The target is a type VII secretion system EssD-like domain-containing protein from Actinomyces. Its site poses a mixed chemical problem: an exposed strand edge offers backbone hydrogen bonds, while the neighboring surface interleaves nonpolar side chains with charged groups and glycine-containing loops. All structures and binding effects here are computed predictions, not measurements.

Target sequence: MPNVTYTVDGTFHYTTDGAGRTVLVEADGFEVARWRRRSKRLQAQIGHLGGEGFNGGHLAAHEFGGPPEAINVAPMHRDVNLPVKGVDTFYKFEKKVRDDPGNYRDIRVEVRYADPGAASPTGSLEGLDPASRVPEKFRVKWKNSEGALDGKVFPNKAAADR

Starting binder sequence: SPEKFNEFFSQSVVYNAQLAAILAAGGGGKTLSVDLNLKTDDYKKNAFDLAKEFKKFVKEAEKVVKDDPELQKQVAEVAKKFDKALDKFLQ

The predicted pose of the binder on its target:
Amino acid sequence: MPNVTYTVDGTFHYTTDGAGRTVLVEADGFEVARWRRRSKRLQAQIGHLGGEGFNGGHLAAHEFGGPPEAINVAPMHRDVNLPVKGVDTFYKFEKKVRDDPGNYRDIRVEVRYADPGAASPTGSLEGLDPASRVPEKFRVKWKNSEGALDGKVFPNKAAADR
Amino acid sequence: SPEKFNEFFSQSVVYNAQLAAILAAGGGGKTLSVDLNLKTDDYKKNAFDLAKEFKKFVKEAEKVVKDDPELQKQVAEVAKKFDKALDKFLQ
Repeated sequence: MPNVTYTVDGTFHYTTDGAGRTVLVEADGFEVARWRRRSKRLQAQIGHLGGEGFNGGHLAAHEFGGPPEAINVAPMHRDVNLPVKGVDTFYKFEKKVRDDPGNYRDIRVEVRYADPGAASPTGSLEGLDPASRVPEKFRVKWKNSEGALDGKVFPNKAAADR
Repeated sequence: SPEKFNEFFSQSVVYNAQLAAILAAGGGGKTLSVDLNLKTDDYKKNAFDLAKEFKKFVKEAEKVVKDDPELQKQVAEVAKKFDKALDKFLQ
């Protein structure tokens, strides 16, 4: 499958699929660095793709130096993107990373879609449903402080529907 | 502005994906690699860096598809769309 890889500031590595959707974000670690300005308009545009209950969520949080650009933003349900009581969310995962960065190294954020998003052999993206840009789930993998692999999955839907 | 740059960047991601698909269809490599150093608050520099990477890929694709008129047309069409997006950013 054709893809494009982006290395941003030597720190964040993004892989996009044949439809230009980000499917993987990689970093050695999420260290609190400089803050980047968020783009509220872009986040709203991307959240709109998911319909009700969705926001434009950052794949690498802005407090870790993640870029505000679309390559780092995906349609993300509020029960994944926000600190929802009693719900295991991507937001809470990032808080754990911030609170204990040595235990979360070589972080990979995999963005999974129900369809493969393959581009046609002629390079055309015509006919792809805009809703196909809404991820089905986010899978996060990392190495803990002992170097062991660990991971977590965040289904991209309301907690009640999980 | 950050909003105009983000719009341009989003468009460039789609056009890069289209070039990667054309390159693969022409028998080339399946992966294109973009290396960016995004300078804070210098959106013109960032846009020109994206354009430089894109033009590199267009030249690569043109070589791969030199004997395929349909793929040549597709490369030219994507390049035209990218130039239009860059012009819109610079306005």

This 91-residue minibinder pairs a strand with the target's strand from Asn3 onward and lays its first helix alongside. It is the initial reference, and each mutant is made from and compared with the reference current at that point.

## Mutant 1: binder position 22

Replacing isoleucine 22 with leucine appears to leave predicted binding unaffected. Neither isomer makes steady contact with the target from this first-helix position. Elsewhere, binder Ala25 leaves target Pro121 and binder Gln74 loses its hydrogen bond to the backbone of target Thr122, at no evident cost. The reference stays.

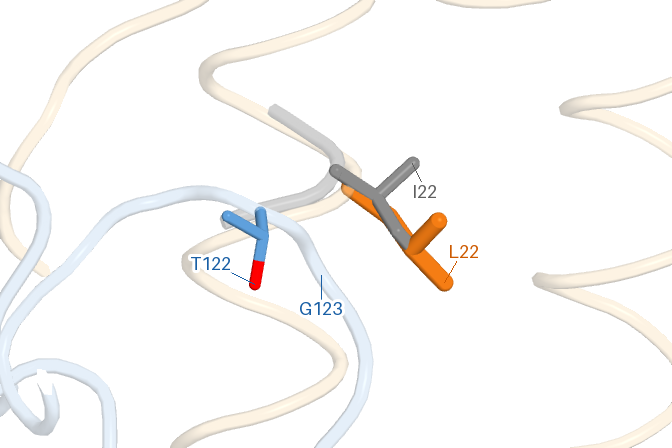
Isoleucine 22 to leucine near target Thr122 and Gly123, with the old side chain gray, the new one orange and target residues blue. Only one of the repeated predictions is pictured each time, with dashes for its possible hydrogen bonds; the text goes by what most predictions agree on, which may be fewer bonds.

## Mutant 2: binder position 36

For leucine 36 to glutamate, the prediction is much weaker binding. In the binder's strand, Leu36 forms backbone hydrogen bonds with target Thr7 and Asp9. The mutant has no reliable pose, so its contacts are unknown. A carboxylate may be poorly suited to a spot beside the target's nonpolar Val8 and acidic Asp9. Leucine is kept.

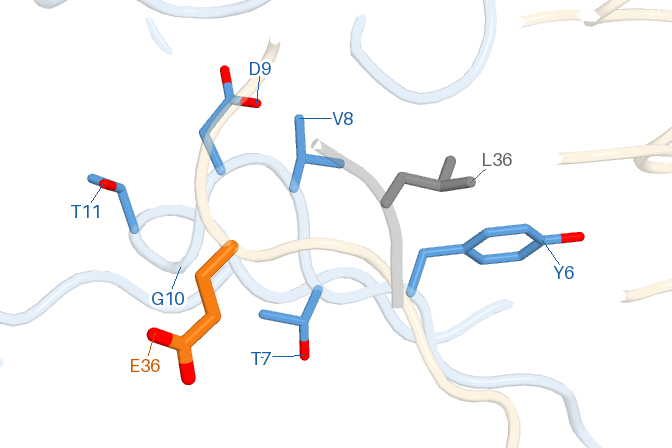
Leucine 36 to glutamate, laid onto the reference pose, beside target Tyr6 through Thr11.

## Mutant 3: binder position 34

With valine 34 to glutamate, modeled binding weakens sharply. Val34 pairs its backbone with target Thr5 and Thr7 and rests against the ring of Tyr6, whereas the mutant cannot be placed with confidence. Glutamate probably costs both a strand-favoring shape and a nonpolar partner for that ring. It is not adopted.

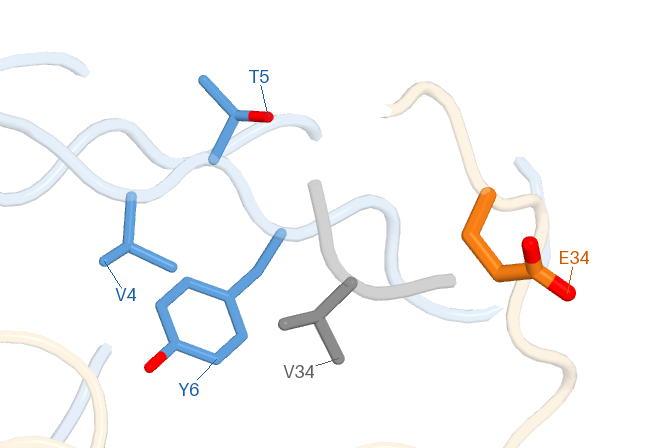
Valine 34 to glutamate, laid onto the reference pose, with target Val4, Thr5 and Tyr6.

## Mutant 4: binder position 21

The alanine 21 to arginine mutant, set against the reference, is a stronger predicted binder. From the first helix, alanine only grazes target Pro2 and the loop from Ala119 to Pro121. Arginine lies against target Pro2 and Gly18, and binder Ala17 also settles onto Gly18. The longer side chain seems to bridge a gap, outweighing the loss of binder Ala25 and Gln74 contacts with target Pro121 and Thr122. This mutant becomes the reference.

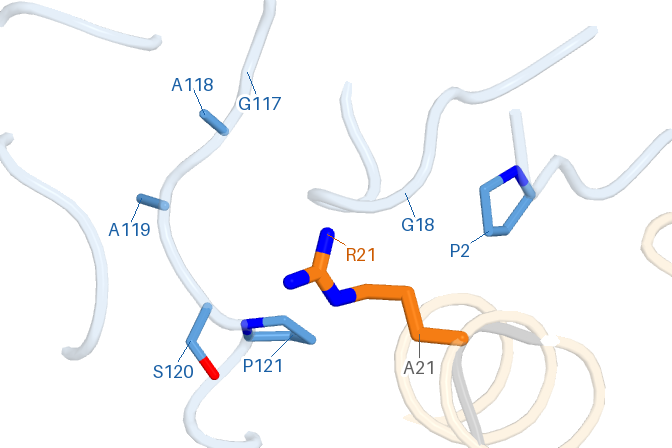
Alanine 21 to arginine among target Pro2, Gly18 and Gly117 through Pro121.

## Mutant 5: binder positions 6, 9, 36 and 38

After asparagine 6 to phenylalanine, phenylalanine 9 to leucine, leucine 36 to glutamine and leucine 38 to isoleucine, predicted binding is greatly reduced. In the reference helix, Asn6 touches target Glu69, and Phe9 sits on target Tyr6 and Ile71. Binder Leu36 pairs with the target strand, while Leu38, in the following loop, covers target Val8 and hydrogen-bonds through its backbone to Asp9. No dependable pose emerges, and the loss cannot be assigned to one replacement. None is kept.

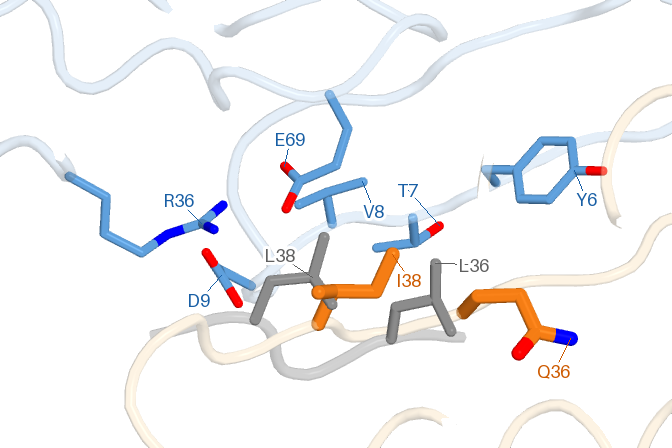
Leucine 38 to isoleucine and leucine 36 to glutamine, laid onto the reference pose, with target Tyr6 through Asp9, Arg36 and Glu69.

## Mutant 6: binder positions 33, 34, 37 and 38

As for serine 33 to glycine, valine 34 to leucine, asparagine 37 to methionine and leucine 38 to glutamate, computed binding suffers badly. Binder Ser33 had hydrogen-bonded to target Thr5, Val34 and Leu38 had covered Tyr6 and Val8, and Asn37 had merely brushed Asp9. The mutant's placement is uncertain. Glycine could loosen the strand and glutamate could be repelled by target Asp9, but neither is tested alone. The reference stands.

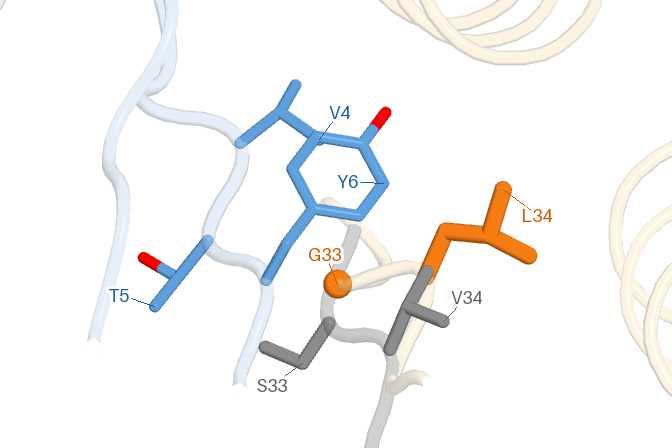
Valine 34 to leucine and serine 33 to glycine opposite target Val4, Thr5 and Tyr6.

## Mutant 7: binder position 21

Modeling arginine 21 to lysine suggests impaired binding. Lysine keeps the contacts with target Pro2 and Gly18, and adds packing against Ser120 and a hydrogen bond to its backbone. These contacts do not explain the decline. Since both residues are positive, arginine's flat guanidinium group may matter more than charge alone. Arginine remains.

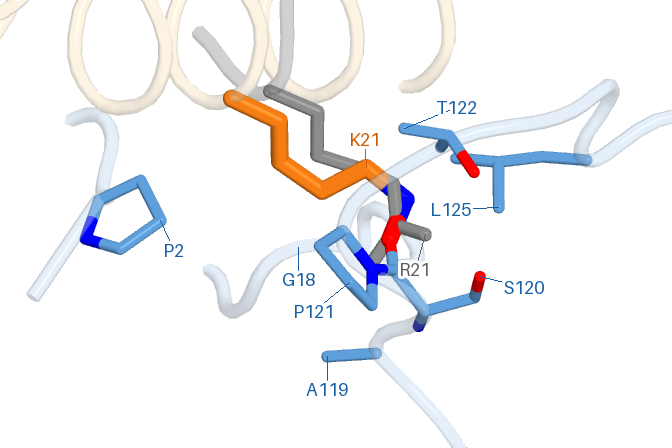
Arginine 21 to lysine with target Pro2, Gly18, Ala119 through Thr122 and Leu125.

## Mutant 8: binder position 9

For phenylalanine 9 to tryptophan, the predicted call is a large drop in binding. Phenylalanine fits against target Tyr6 and Ile71, while tryptophan yields no trustworthy pose. Both are aromatic, so the likely difficulty is the indole's size or shape. Phenylalanine is retained.

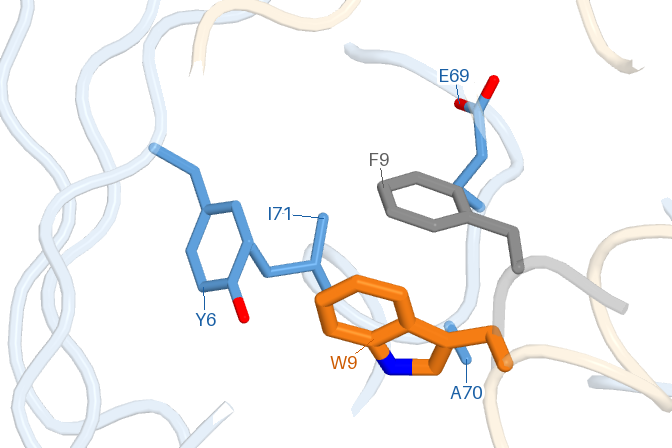
Phenylalanine 9 to tryptophan beside target Tyr6, Glu69, Ala70 and Ile71.

## Mutant 9: binder position 6

With asparagine 6 to serine, predicted binding improves. Asparagine only leans on target Glu69, whereas serine hydrogen-bonds to it. Binder Val13, Leu38 and Gln74 also gain packing on target Tyr6, Pro67 and Thr122, respectively. A short hydroxyl side chain plausibly suits the acidic neighbor and lets the helix seat better. This is the new reference.

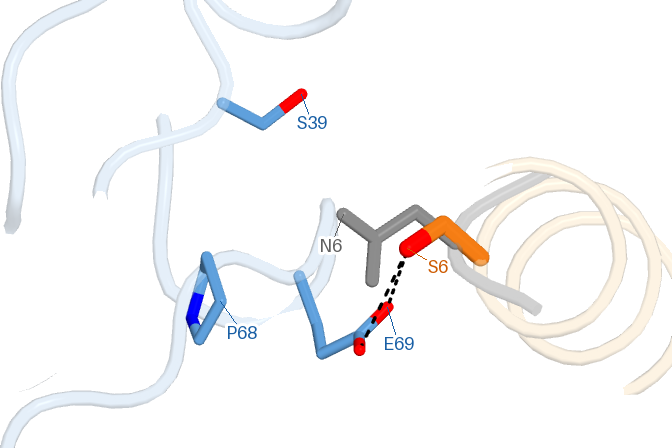
Asparagine 6 to serine near target Ser39, Pro68 and Glu69.

## Mutant 10: binder position 30

The lysine 30 to serine mutant is predicted to bind about as well as the reference. In the loop before the binder's strand, lysine has no steady target contact. Serine hydrogen-bonds to the backbone of target Met1, touches Pro2 and pairs its backbone with Asn3, which binder Thr31 also engages. However, binder Ala24 and Gln74 let go of target Pro2 and Thr122, perhaps offsetting the gains. The reference is unchanged.

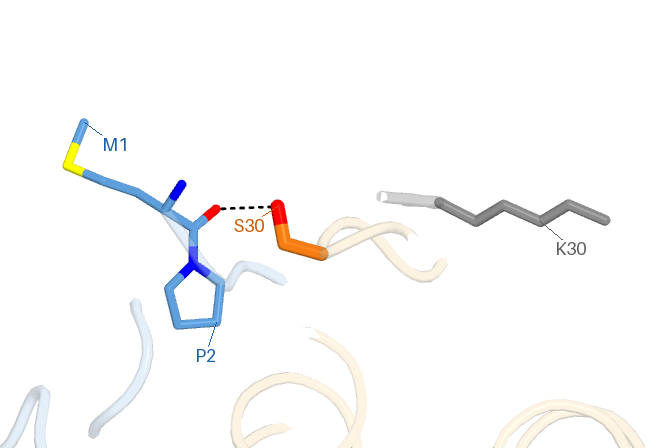
Lysine 30 to serine by target Met1 and Pro2, with the old binder laid onto the new pose.

## Mutant 11: binder positions 5, 6, 20 and 74

Predicted binding after phenylalanine 5 to asparagine, serine 6 to asparagine, alanine 20 to isoleucine and glutamine 74 to threonine is far lower. Binder position 5 trades packing on target Glu69 for a hydrogen bond, and position 6 switches its hydrogen bond from Glu69 to the Pro68 backbone. Binder Ile20 extends beyond target Pro2 to Asn3 and Val4, while Thr74, in the third helix, still touches target Thr122.

Binder Arg21 loses target Pro2 and binder Leu38 loses target Pro67, though each finds another partner. The helix may be shifting, but no single cause is isolated. The set is dropped.

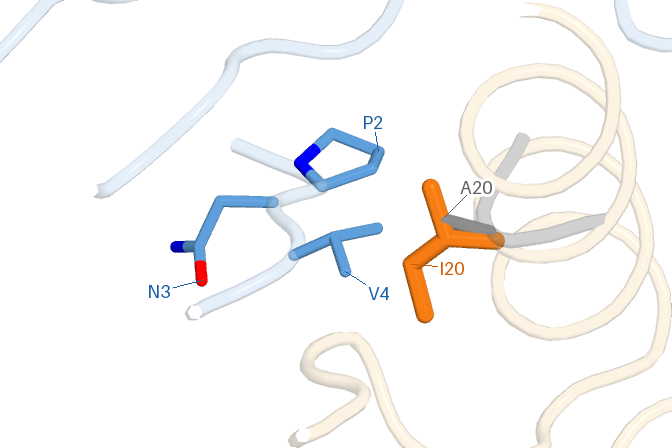
Alanine 20 to isoleucine against target Pro2, Asn3 and Val4.

## Mutant 12: binder positions 14, 30, 36 and 48

In the case of valine 14 to leucine, lysine 30 to serine, leucine 36 to isoleucine and phenylalanine 48 to lysine, modeled binding improves. Binder Leu14 keeps valine's contact with target Leu125, and Ser30 again engages target Met1 through Asn3. Binder Ile36 preserves the strand pairing and adds packing on target Val8, as might suit a nonpolar, beta-branched residue. Position 48, in the second helix, has no steady target contact either way.

Binder Ser6 gains a hydrogen bond to the target's Pro68 backbone, while some contacts elsewhere lapse, including binder Val13 on target Tyr6. Ser30 was neutral alone and the others are not isolated, so the credit belongs to the set. All four enter the reference.

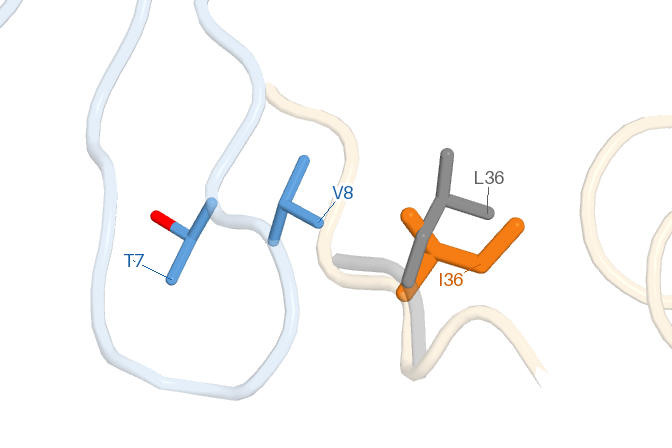
Leucine 36 to isoleucine beside target Thr7 and Val8.

## Mutant 13: binder position 33

Serine 33 to threonine appears to make little difference to modeled binding. Both hydroxyl side chains hydrogen-bond to target Thr5 from the binder's strand. The extra methyl group brings no evident benefit, nor does a new hydrogen bond from the binder's Pro2 backbone to target Arg37. Serine stays.

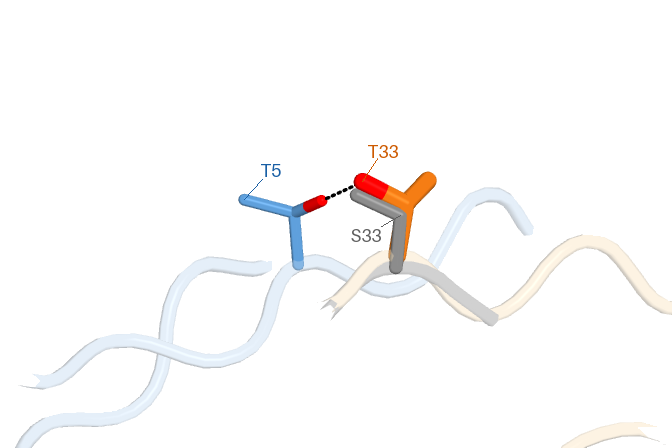
Serine 33 to threonine next to target Thr5.

## Mutant 14: binder positions 14, 17, 31 and 38

For leucine 14 to tryptophan, alanine 17 to tyrosine, threonine 31 to serine and leucine 38 to isoleucine, the forecast is much poorer binding. Binder Trp14 leaves target Leu125 for the loop from Ala119 to Gly123. Binder Tyr17 presses on target Pro2, Val4, Asp17 and Gly18, where alanine made only glancing contact. Position 31 remains marginal, and binder Ile38 keeps target Val8 but exchanges Pro67 for Glu69.

Despite a new salt bridge from binder Glu3 to target Arg41, the large rings may be displacing the helix: binder Ser6, Val13 and Arg21 lose links to target Pro68, Ile71 and Gly18, respectively. Nothing is carried forward.

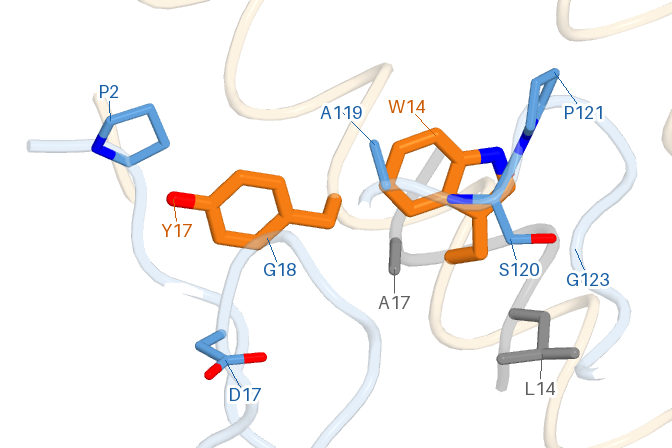
Leucine 14 to tryptophan and alanine 17 to tyrosine among target Pro2, Asp17, Gly18, Ala119 through Pro121 and Gly123.

## Mutant 15: binder position 17

With alanine 17 to tryptophan alone, predicted binding falls steeply. The indole reaches target Pro2, Val4, Asp17, Gly18 and Ala119, far more surface than alanine covers. Yet binder Ser6 loses its hydrogen bond to target Pro68, and binder Val13 and Asn16 come off target Ile71 and Val4, with Val13 moving to Tyr6 and Thr16. The ring seems to wedge the helix out of position. Alanine is kept.

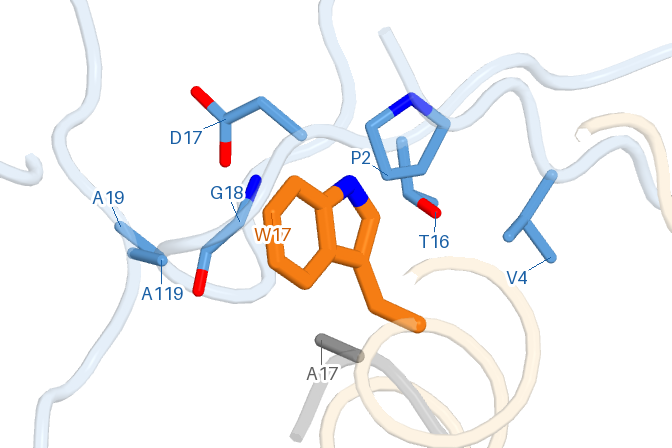
Alanine 17 to tryptophan with target Pro2, Val4, Thr16 through Ala19 and Ala119.

## Mutant 16: binder position 18

The glutamine 18 to alanine mutant is computed to be roughly equivalent to the reference. From the first helix, glutamine only skims target Gly123 and Ser124, and alanine has no steady contact, so little seems to be lost. The reference holds.

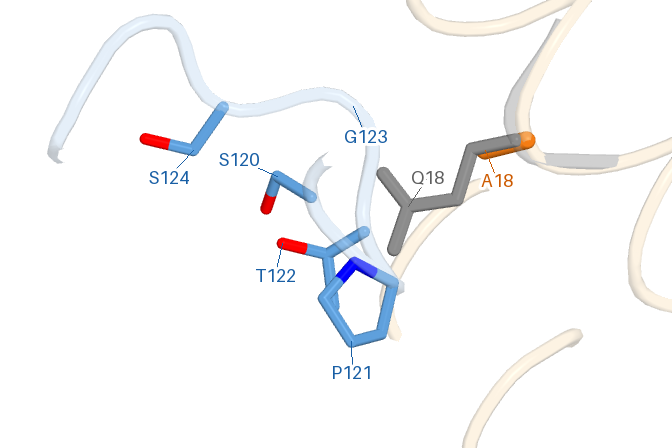
Glutamine 18 to alanine near target Ser120 through Ser124.

## Mutant 17: binder position 44

Predicted binding after lysine 44 to glutamate is essentially unchanged. Neither residue makes steady target contact from the second helix, which probably explains why reversing the charge is tolerated. Lysine is retained.

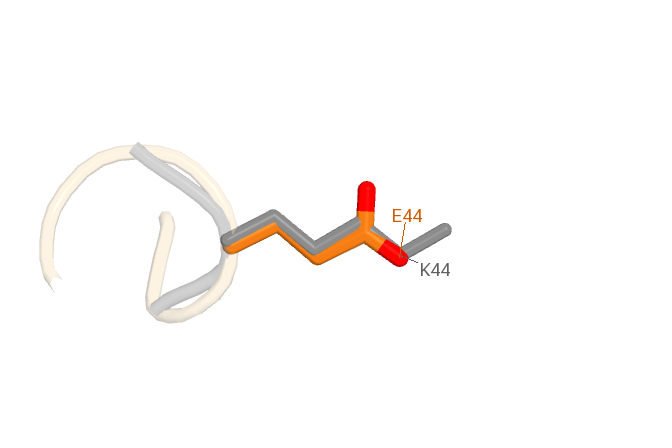
Lysine 44 to glutamate, with no target residue close enough to be drawn.

## Mutant 18: binder position 17

As for alanine 17 to leucine, modeled binding suffers, though less than with tryptophan. Leucine packs against target Gly18 and Ala19, which alanine hardly reaches. Binder Ser6 again loses target Pro68, and binder Val13 moves from target Gly20 and Ile71 to Tyr6. Even moderate bulk here seems to unseat the helix, so alanine stays.

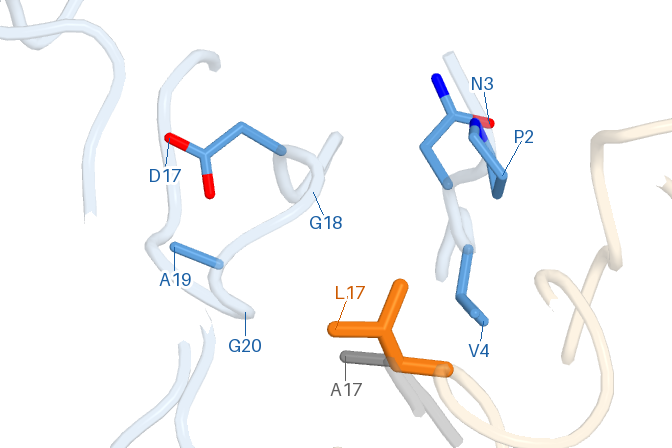
Alanine 17 to leucine with target Pro2 through Val4 and Asp17 through Gly20.

## What the predictions favor

The best design overall is mutant 12, which has a confidently modeled interface and is predicted to bind far better than the start. It carries Ser6, Leu14, Arg21, Ser30, Ile36 and Lys48.

Final binder sequence: SPEKFSEFFSQSVLYNAQLARILAAGGGGSTLSVDINLKTDDYKKNAKDLAKEFKKFVKEAEKVVKDDPELQKQVAEVAKKFDKALDKFLQ

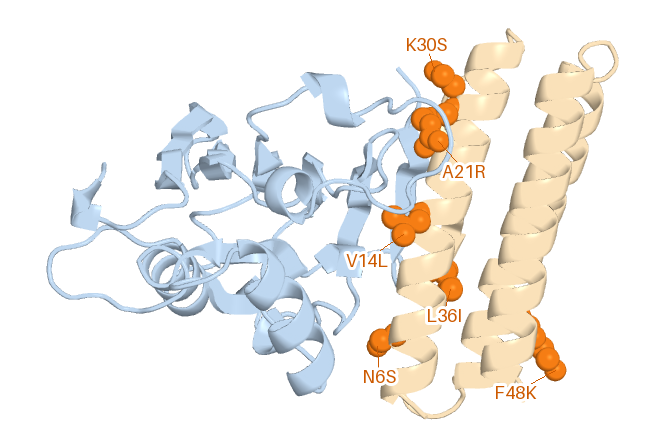
The whole final complex, with the target pale blue, the binder pale orange and side chains that differ from the start as orange spheres.

The predictions favor a binder strand paired with the target from Asn3 to Asp9, with nonpolar side chains covering the target's own: binder Leu32 on Val4, Val34 on Tyr6, and Ile36 and Leu38 on Val8. Serine or threonine serves at binder position 33, opposite target Thr5.

Along the binder's first helix, they favor serine at 6 for target Pro68 and Glu69, phenylalanine at 9 for Tyr6 and Ile71, and a small alanine at 17. An aliphatic residue at 14 meets target Leu125. Arginine suits 21, where in the final model it spans target Pro2, Gly18, Pro121 and Leu125 and hydrogen-bonds to the backbones of Gly18 and Gly123. Binder positions 18, 22 and 44 tolerate the replacements tried.

The models argue against glutamate at binder positions 34 and 36, tryptophan at 9, lysine in place of Arg21, and bulk at 17, where added local contact comes with weaker predicted binding.